# Designing a nanobody against Rof

The target is Rof, a transcriptional antiterminator from a gammaproteobacterium. The binding site lies mostly on its strands and mixes charged side chains with hydrophobic ones.

Target sequence: MTDYVPIDCDQHSVLELLAMRRVPVTLEGVDEQGEACRLQGVVCDVVTRDGGEYLVLACADRRISTRLDRISVLLGGHDDVLWRQKNGNHD

Starting nanobody: EVQLAESGGGLVEPGGSLRLSCAASGRISDLLSMGWGRQAPGKQRELVATIFNDGETKYVDSVKGRFTISRDNAKNTVYLQMNSLKPEDTAVYYCNALAVLPDGLLDRSWGQGTQVTVSS

Predicted starting complex, target first:
């Protein structure tokens, strides 16, 4: 069973656009234990798995999946904010 | 799986210093971060310090300026230099590591902990 609640539709659409355009980002957020995580990669996809939705980043020679509701911010070059979570705990 | 071995805890007077060490072994080629949490009796575990692959660090506010996290990448070991220790720093300190699993999901492992006691 999953505690995932879908994010806002407009926010979801921005993530899909980033994936279509293969945008390089720095992702900041939390893991499933609520602890800080930070990684860099190219946005590749938005997928559904195990009852949740995940952003897939290509990082070096592997792909890393982060659940959408746990992402706080995606930063572009020069630390430009490309996407920011609207859910309260990650704003 | 990642195994974590902490050392360096002990009893110290207020104002003193300790240096904690945590060596990672096992499936360590895919670590994204290492860090330290702590748990005082009757309290929830809290993040203390994290160092990420890109060298960025984060600290809980109560330890900023007193604690420094560092990493020896050749040994896959992180250190927590704890200066100006206060009685409220008394806790079990747990090392943690965030790894990428083969399926692309993230997994955070915790060590067994080392006791730090700050008392007169």
């Amino acid at each position: 069973m999953t505690d995932y609640v879908p994010i806002d539709c407009d926010q979801h659409s921005v993530l899909e656009l980033l994936a279509m355009r293969r945008v390089p980002v720095t992702l900041e957020g939390v893991d499933e234990q609520g602890e800080a995580c930070r990684l860099q990669g190219v946005v590749c996809d938005v997928v559904t798995r195990d009852g949740g939705e995940y952003l897939v980043l290509a990082c070096a020679d592997r792909r890393i999946s982060t659940r959408l509701d746990r992402i706080s911010v995606l930063l572009g070059g020069h630390d430009d904010v490309l996407w920011r979570q609207k859910n309260g705990n990650h704003d | 799986e990642v195994q974590l071995a902490e050392s360096g805890g002990g009893l110290v007077e207020p104002g003193g210093s300790l240096r904690l060490s945590c060596a990672a072994s096992g499936r360590i080629s895919d670590l994204l971060s290492m860090g330290w949490g702590r748990q005082a009796p009757g309290k929830q575990r809290e993040l203390v310090a994290t160092i990420f692959n890109d060298g960025e660090t984060k600290y809980v506010d109560s330890v900023k300026g007193r604690f420094t996290i560092s990493r020896d990448n050749a040994k896959n070991t992180v250190y927590l230099q704890m200066n100006s220790l206060k009685p409220e720093d008394t806790a079990v300190y747990y090392c943690n590591a965030l790894a990428v699993l083969p399926d692309g999901l993230l997994d955070r492992s915790w060590g067994q902990g080392t006791q730090v006691t700050v008392s007169s």

All structures and binding outcomes here are computer predictions, not measurements. Residues are numbered sequentially along each chain, without an antibody numbering scheme. Swaps are always in the binder, and each candidate is compared with the working design, the best so far.

## CDR1, CDR2 and the strand carrying target Arg38

Binder Ser33, in CDR1, has no steady target contact. Is p.Ser33Asp enhancing, neutral or detrimental for predicted affinity? Enhancing, the model says. Asp33 hydrogen-bonds to the backbone of target Arg38, which probably explains the gain, although binder Leu98 loosens against target Cys37. This becomes the working design.

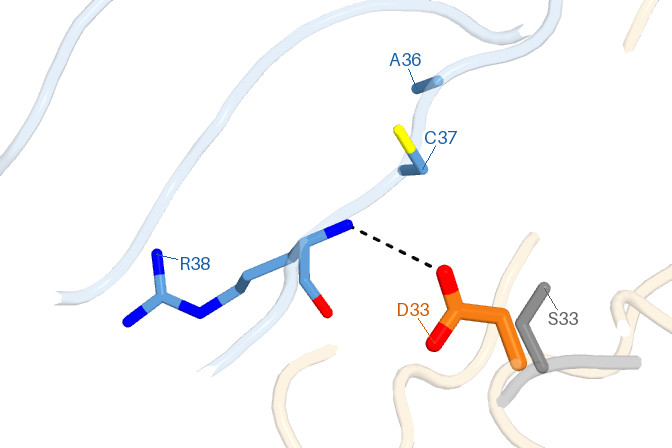
The p.Ser33Asp swap beside target Ala36, Cys37 and Arg38, with the old side chain gray, the new one orange and target residues blue. Only one of the repeated predictions is pictured each time, with dashes for its possible hydrogen bonds; the text goes by what most predictions agree on, which may be fewer bonds.

Besides that Asp33 bond, binder Phe52 rests on target Ala36, Cys37 and Arg38, while CDR3's Arg108 pairs with target Asp31 and contacts Gln33, Glu35 and Ala36. Would p.Asp33Pro, p.Phe52Glu and p.Arg108Gly be expected to raise or lower binding? Lower it sharply, most likely. No reliable complex emerges, plausibly because three contacting side chains go at once.

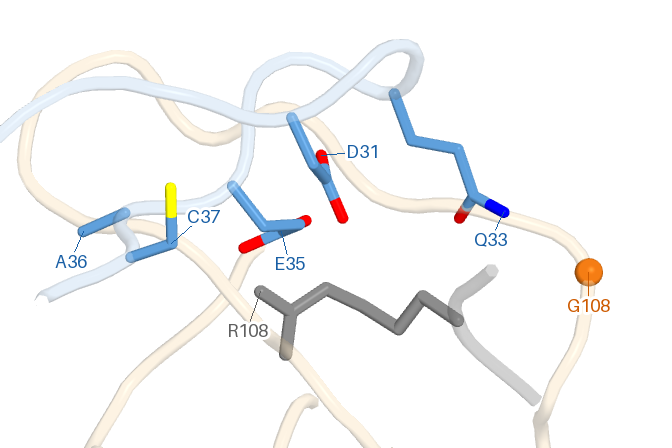
The p.Arg108Gly swap, laid onto the earlier pose, near target Asp31, Gln33 and Glu35.

Binder Leu31 has no steady contact, while Phe52 and Glu56 in CDR2 both lean on target Arg38. Should we worry about p.Leu31Phe, p.Phe52Tyr and p.Glu56Asp? No, predicted binding improves, and all three are kept. Phe31 makes no steady contact, Tyr52 lies against Arg38, and Asp56 gains a salt bridge to it. Binder Leu32 and Leu47 pick up target Leu39 and Glu35, respectively. The binder loses Asp33's hydrogen bond and Asp54's packing on target Gln40, and Asp30 trades its salt bridge with target Arg62 for a backbone hydrogen bond. Better charge pairing around Arg38 may outweigh those losses.

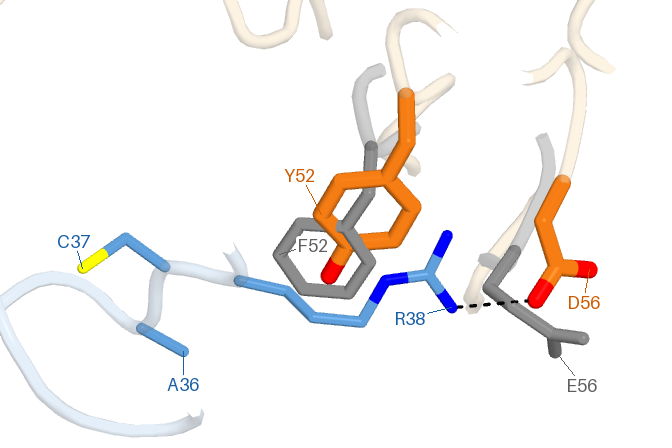
The p.Phe52Tyr and p.Glu56Asp swaps beside target Ala36, Cys37 and Arg38.

Binder Leu32 touches target Leu39 and Ile64, whereas Met34 and Asn53 have no steady partners. How would you classify p.Leu32Val, p.Met34Val and p.Asn53Ser? As enhancing, by prediction, and this becomes the working design. Val32 keeps only Leu39, and the other two still lack steady contacts, so the contacts alone do not explain the gain.

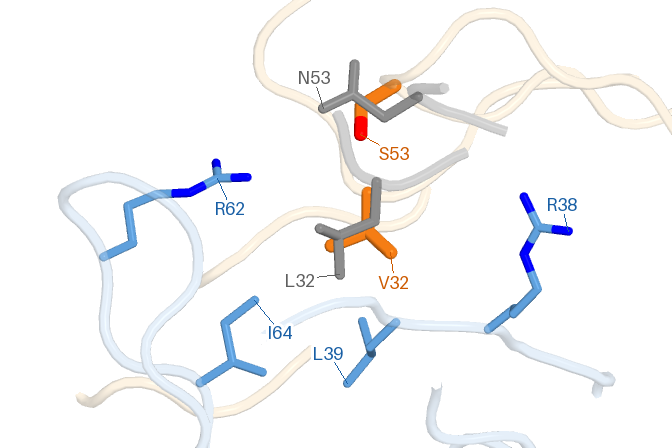
The p.Leu32Val and p.Asn53Ser swaps near target Arg38, Leu39 and Ile64.

## The CDR2 acids and the CDR3 loop

Binder Asp54 and Asp56 both form salt bridges with target Arg38, and Gly104 hydrogen-bonds to target Ser65, backbone to backbone. Would p.Asp54Ser, p.Asp56Gly and p.Gly104Asp raise or lower predicted binding? A steep fall is expected. Asp104 keeps the backbone bond and meets target Arg63, but Ser54 only grazes target Gln40 and Gly56 has no steady partner. Both Arg38 bridges vanish, as does binder Asp103's bridge to target Arg49, and these losses are the likely cause.

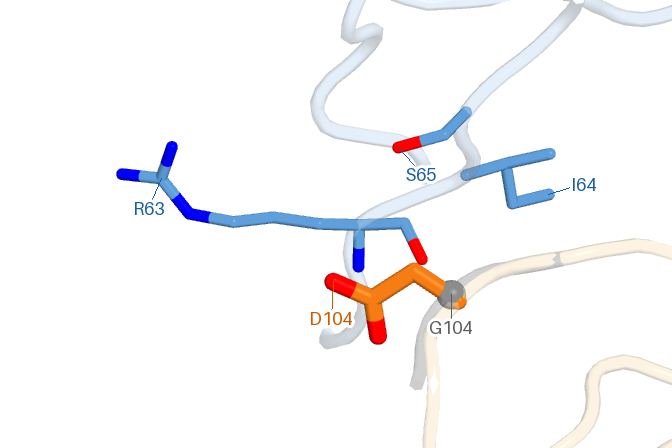
The p.Gly104Asp swap beside target Arg63, Ile64 and Ser65.

Are p.Asp54Gly, p.Asp56Asn and p.Gly104Leu, at those same Arg38 and Ser65 contacts, cause for concern? Yes, predicted binding is far worse, with no dependable pose. Neither glycine nor asparagine offers a negative charge, and leucine may crowd the backbone pairing.

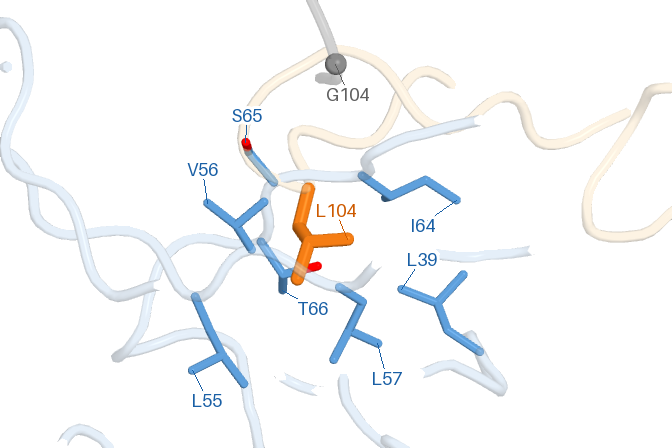
The p.Gly104Leu swap, laid onto the earlier pose, near target Ile64, Ser65 and Thr66.

Binder Leu98 brushes target Asp31 and Cys37, Gly104 bonds to target Ser65, and Arg108 pairs with Asp31. Are p.Leu98Phe, p.Gly104Asp and p.Arg108Leu enhancing, neutral or detrimental? Strongly detrimental in the model, which finds no convincing complex. Leucine cannot replace arginine's polar bonds, though the other swaps may contribute.

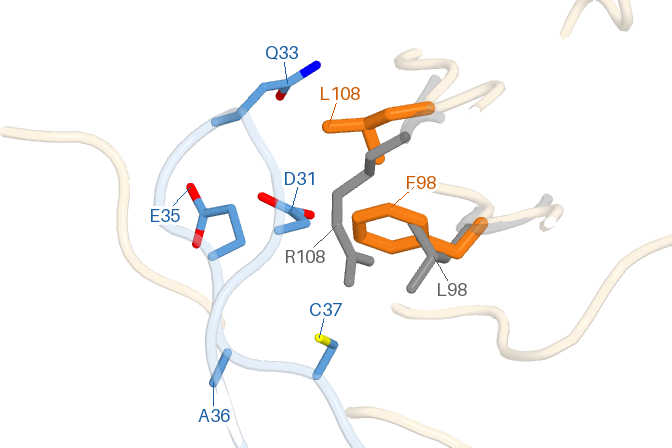
The p.Arg108Leu and p.Leu98Phe swaps, laid onto the earlier pose, near target Asp31, Glu35 and Cys37.

Binder Asp30 bonds to target Arg62, Tyr52 lies on target Arg38, and Arg108 sits by target Asp31 and Glu35. Which way would p.Asp30Ser, p.Tyr52Phe and p.Arg108Glu move predicted binding? Far down, most likely, and the pose becomes uncertain. Glu108 would put an acid beside two acids, one possible cause among the three swaps.

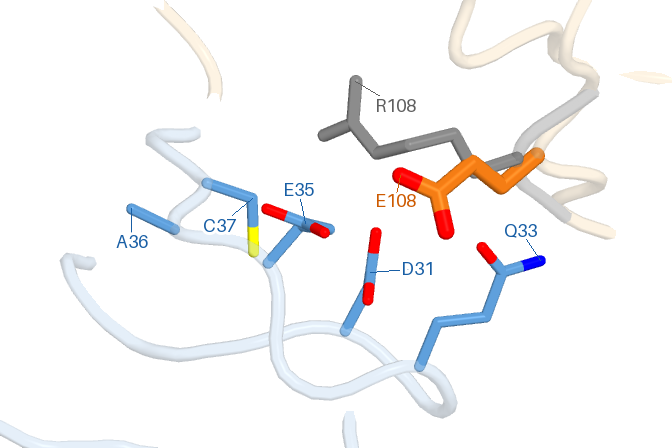
The p.Arg108Glu swap, laid onto the earlier pose, near target Asp31, Gln33 and Glu35.

Might p.Tyr52Gly, p.Leu98Ala and p.Gly104Ala harm modelled binding, given that the old residues meet target Arg38, Asp31 with Cys37, and Ser65, respectively? Yes, a large loss is predicted, with no trustworthy pose. Removing the ring probably leaves Arg38 less supported, but no swap can be singled out.

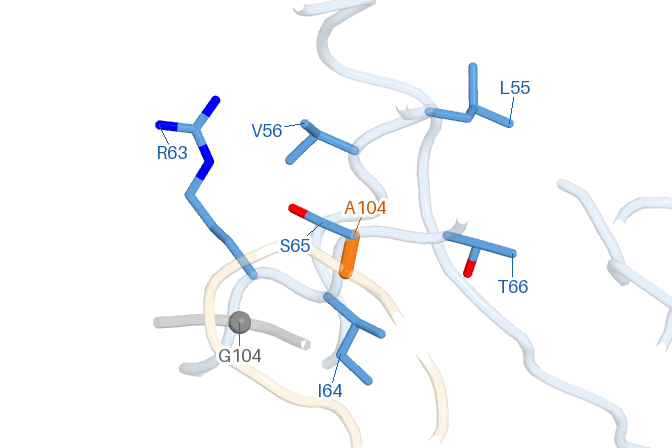
The p.Gly104Ala swap, laid onto the earlier pose, near target Arg63, Ile64 and Ser65.

## Target Leu39, Ile64 and their surroundings

Binder Val32 rests on target Leu39. How would you classify p.Val32Leu alone? As detrimental to predicted affinity. Leucine regains target Ile64, but binder Leu47 loses target Glu35. The larger side chain may shift how the binder sits, which suggests that valine contributes to the earlier gain.

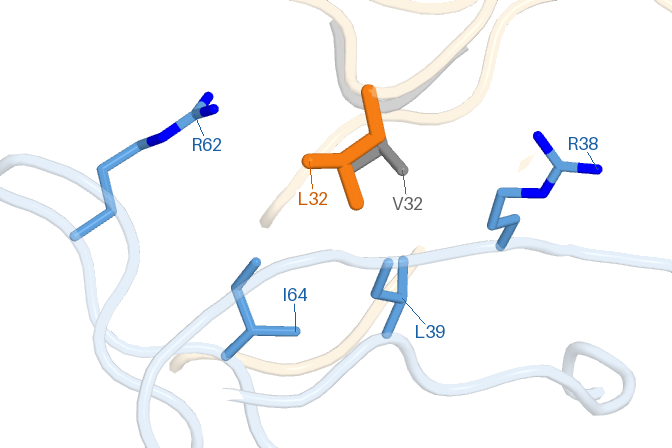
The p.Val32Leu swap near target Leu39, Arg62 and Ile64.

Binder Asp33 now only skims target Cys37, Asp54 pairs with target Arg38, and Val100 lies against target Arg62 and Ile64. Would p.Asp33Leu, p.Asp54Gln and p.Val100Asp be expected to raise or lower binding? Lower it greatly, the model suggests, with no settled pose. Losing a salt bridge and pressing a charge against Ile64 could both be costly.

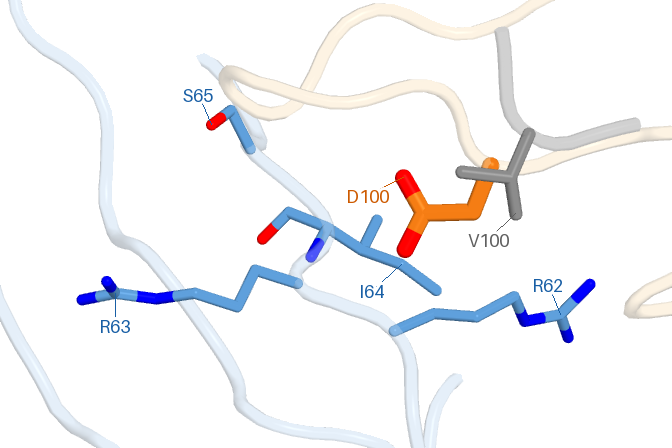
The p.Val100Asp swap, laid onto the earlier pose, near target Arg62 and Ile64.

Binder Val32 touches target Leu39, Tyr52 touches target Arg38, and Leu106 covers target Leu39 and Ile64. Should p.Val32Leu, p.Tyr52Trp and p.Leu106Glu worry us? Yes, computed binding is much worse, and the binder cannot be placed reliably. Leu32 is already unfavorable alone, and glutamate probably suits this oily patch poorly.

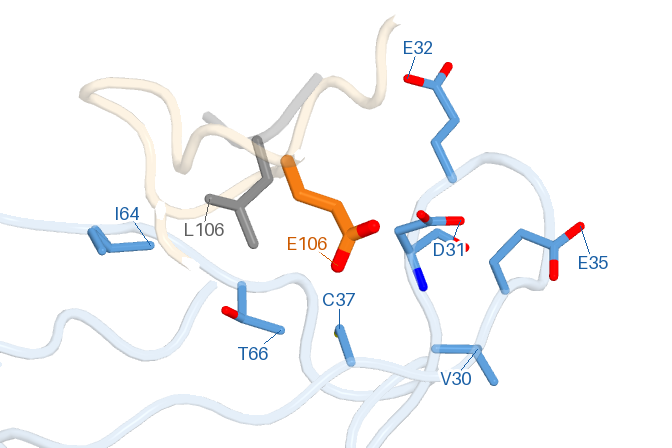
The p.Leu106Glu swap, laid onto the earlier pose, near target Glu35, Cys37 and Ile64.

Binder Asp30 makes a backbone hydrogen bond with target Arg62. Is p.Asp30Gln enhancing, neutral or detrimental? About neutral in the prediction, so the working design keeps Asp30. Gln30 makes the same bond, suggesting that the charge is dispensable here.

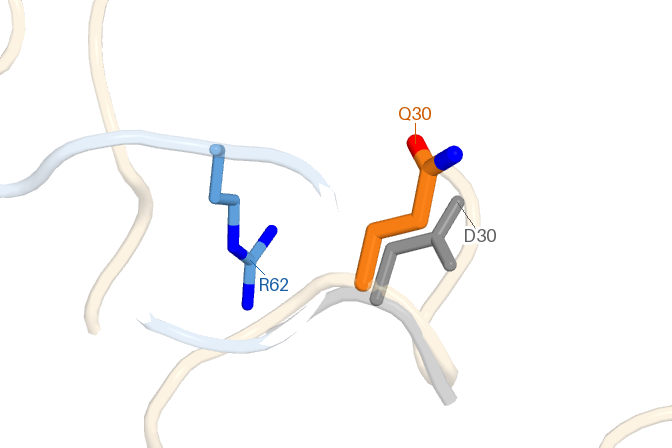
The p.Asp30Gln swap beside target Arg62.

Binder Asp33 and Leu98 lightly touch target Cys37, Leu98 also brushes target Asp31, and Tyr52 rests on target Arg38. Would p.Asp33Leu, p.Tyr52Glu and p.Leu98Ser raise or lower computed binding? A large drop is expected, without a credible complex. An acid may be no substitute for the ring, even beside arginine, though the other swaps cloud that inference.

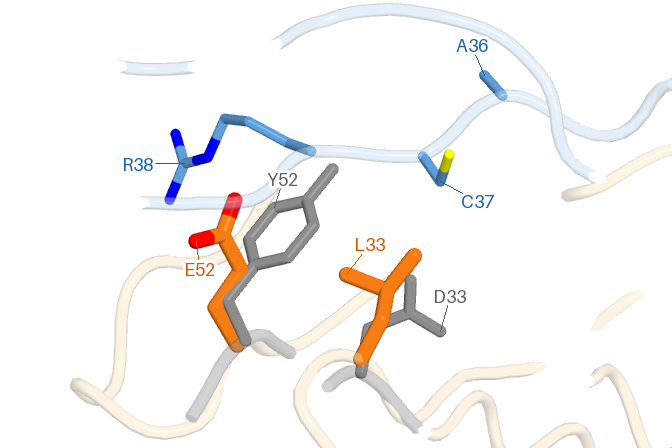
The p.Asp33Leu and p.Tyr52Glu swaps, laid onto the earlier pose, near target Cys37 and Arg38.

Binder Val32 meets target Leu39, Leu105 lies on target Arg49 and Tyr54, and Arg108 bonds to target Asp31, Gln33 and Ala36. Could p.Val32Ile, p.Leu105Lys and p.Arg108Lys spoil predicted binding? Yes, badly, according to the model, which settles on no pose. Lys105 may repel Arg49, and Lys108 keeps arginine's charge but offers fewer hydrogen-bonding options.

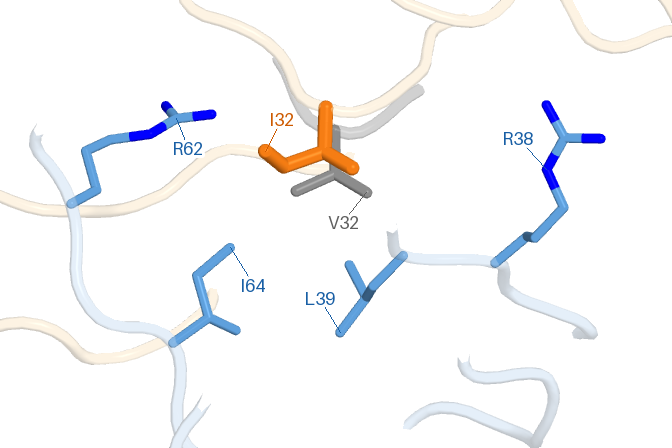
The p.Val32Ile swap, laid onto the earlier pose, near target Leu39 and Ile64.

## Around target Arg38 and Arg49

Binder Tyr52 lies against target Arg38. How would you classify p.Tyr52Phe alone? As strongly detrimental to predicted affinity. Phe52 still rests on Arg38, so the hydroxyl appears important in this design for reasons the contacts do not reveal.

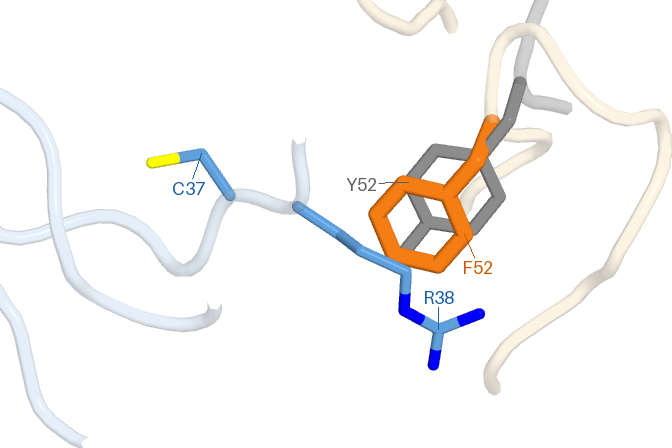
The p.Tyr52Phe swap beside target Cys37 and Arg38.

Binder Asp33 grazes target Cys37, while Asp56 and Asp103 form salt bridges with target Arg38 and Arg49, respectively. Would p.Asp33Asn, p.Asp56Glu and p.Asp103Phe be expected to raise or lower binding? Lower it substantially, most likely. Asn33 bonds to Arg38's backbone and Glu56 keeps the bridge. Phe103 rests on Arg49 and makes a backbone hydrogen bond with target Ser65, but the Arg49 bridge disappears, as does binder Leu105's contact there. That disruption is the likeliest cause.

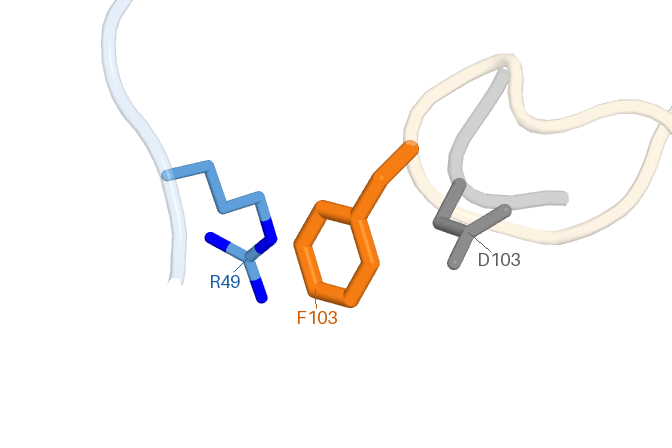
The p.Asp103Phe swap beside target Arg49.

## The whole interface

The best design overall carries p.Leu31Phe, p.Leu32Val, p.Ser33Asp, p.Met34Val, p.Phe52Tyr, p.Asn53Ser and p.Glu56Asp. It is predicted to bind far better than the starting nanobody, with a confidently modelled interface.

Final sequence: EVQLAESGGGLVEPGGSLRLSCAASGRISDFVDVGWGRQAPGKQRELVATIYSDGDTKYVDSVKGRFTISRDNAKNTVYLQMNSLKPEDTAVYYCNALAVLPDGLLDRSWGQGTQVTVSS

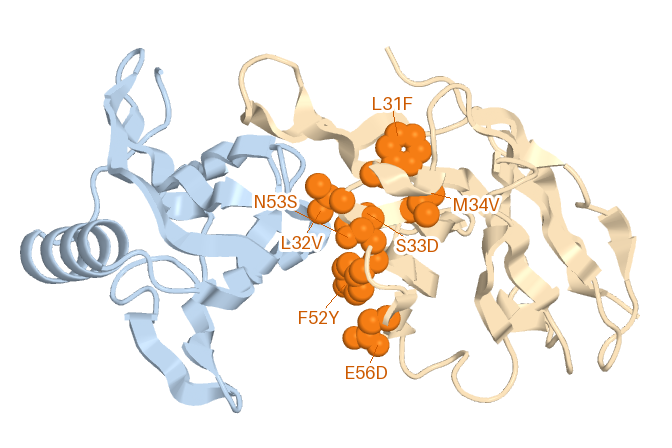
The final complex, with the target pale blue, the binder pale orange and the side chains that differ from the start as orange spheres.

The predictions favor surrounding target Arg38 with a tyrosine at binder position 52 and acids at 54 and 56. In CDR3, they favor Asp103 and Leu105 against target Arg49, Gly104 pairing with target Ser65's backbone, and Arg108 facing target Asp31 and Glu35, supported by framework Leu47 and Trp110. Target Leu39 and Ile64 suit hydrophobic partners: a compact Val32, with Val100 and Leu106. Binder position 30 tolerates either aspartate or glutamine.

The predictions weigh most clearly against phenylalanine at binder position 52 and leucine at 32, each tested alone. Removing salt bridges or placing charges on the hydrophobic contacts also looks unfavorable, though that evidence comes only from combined swaps.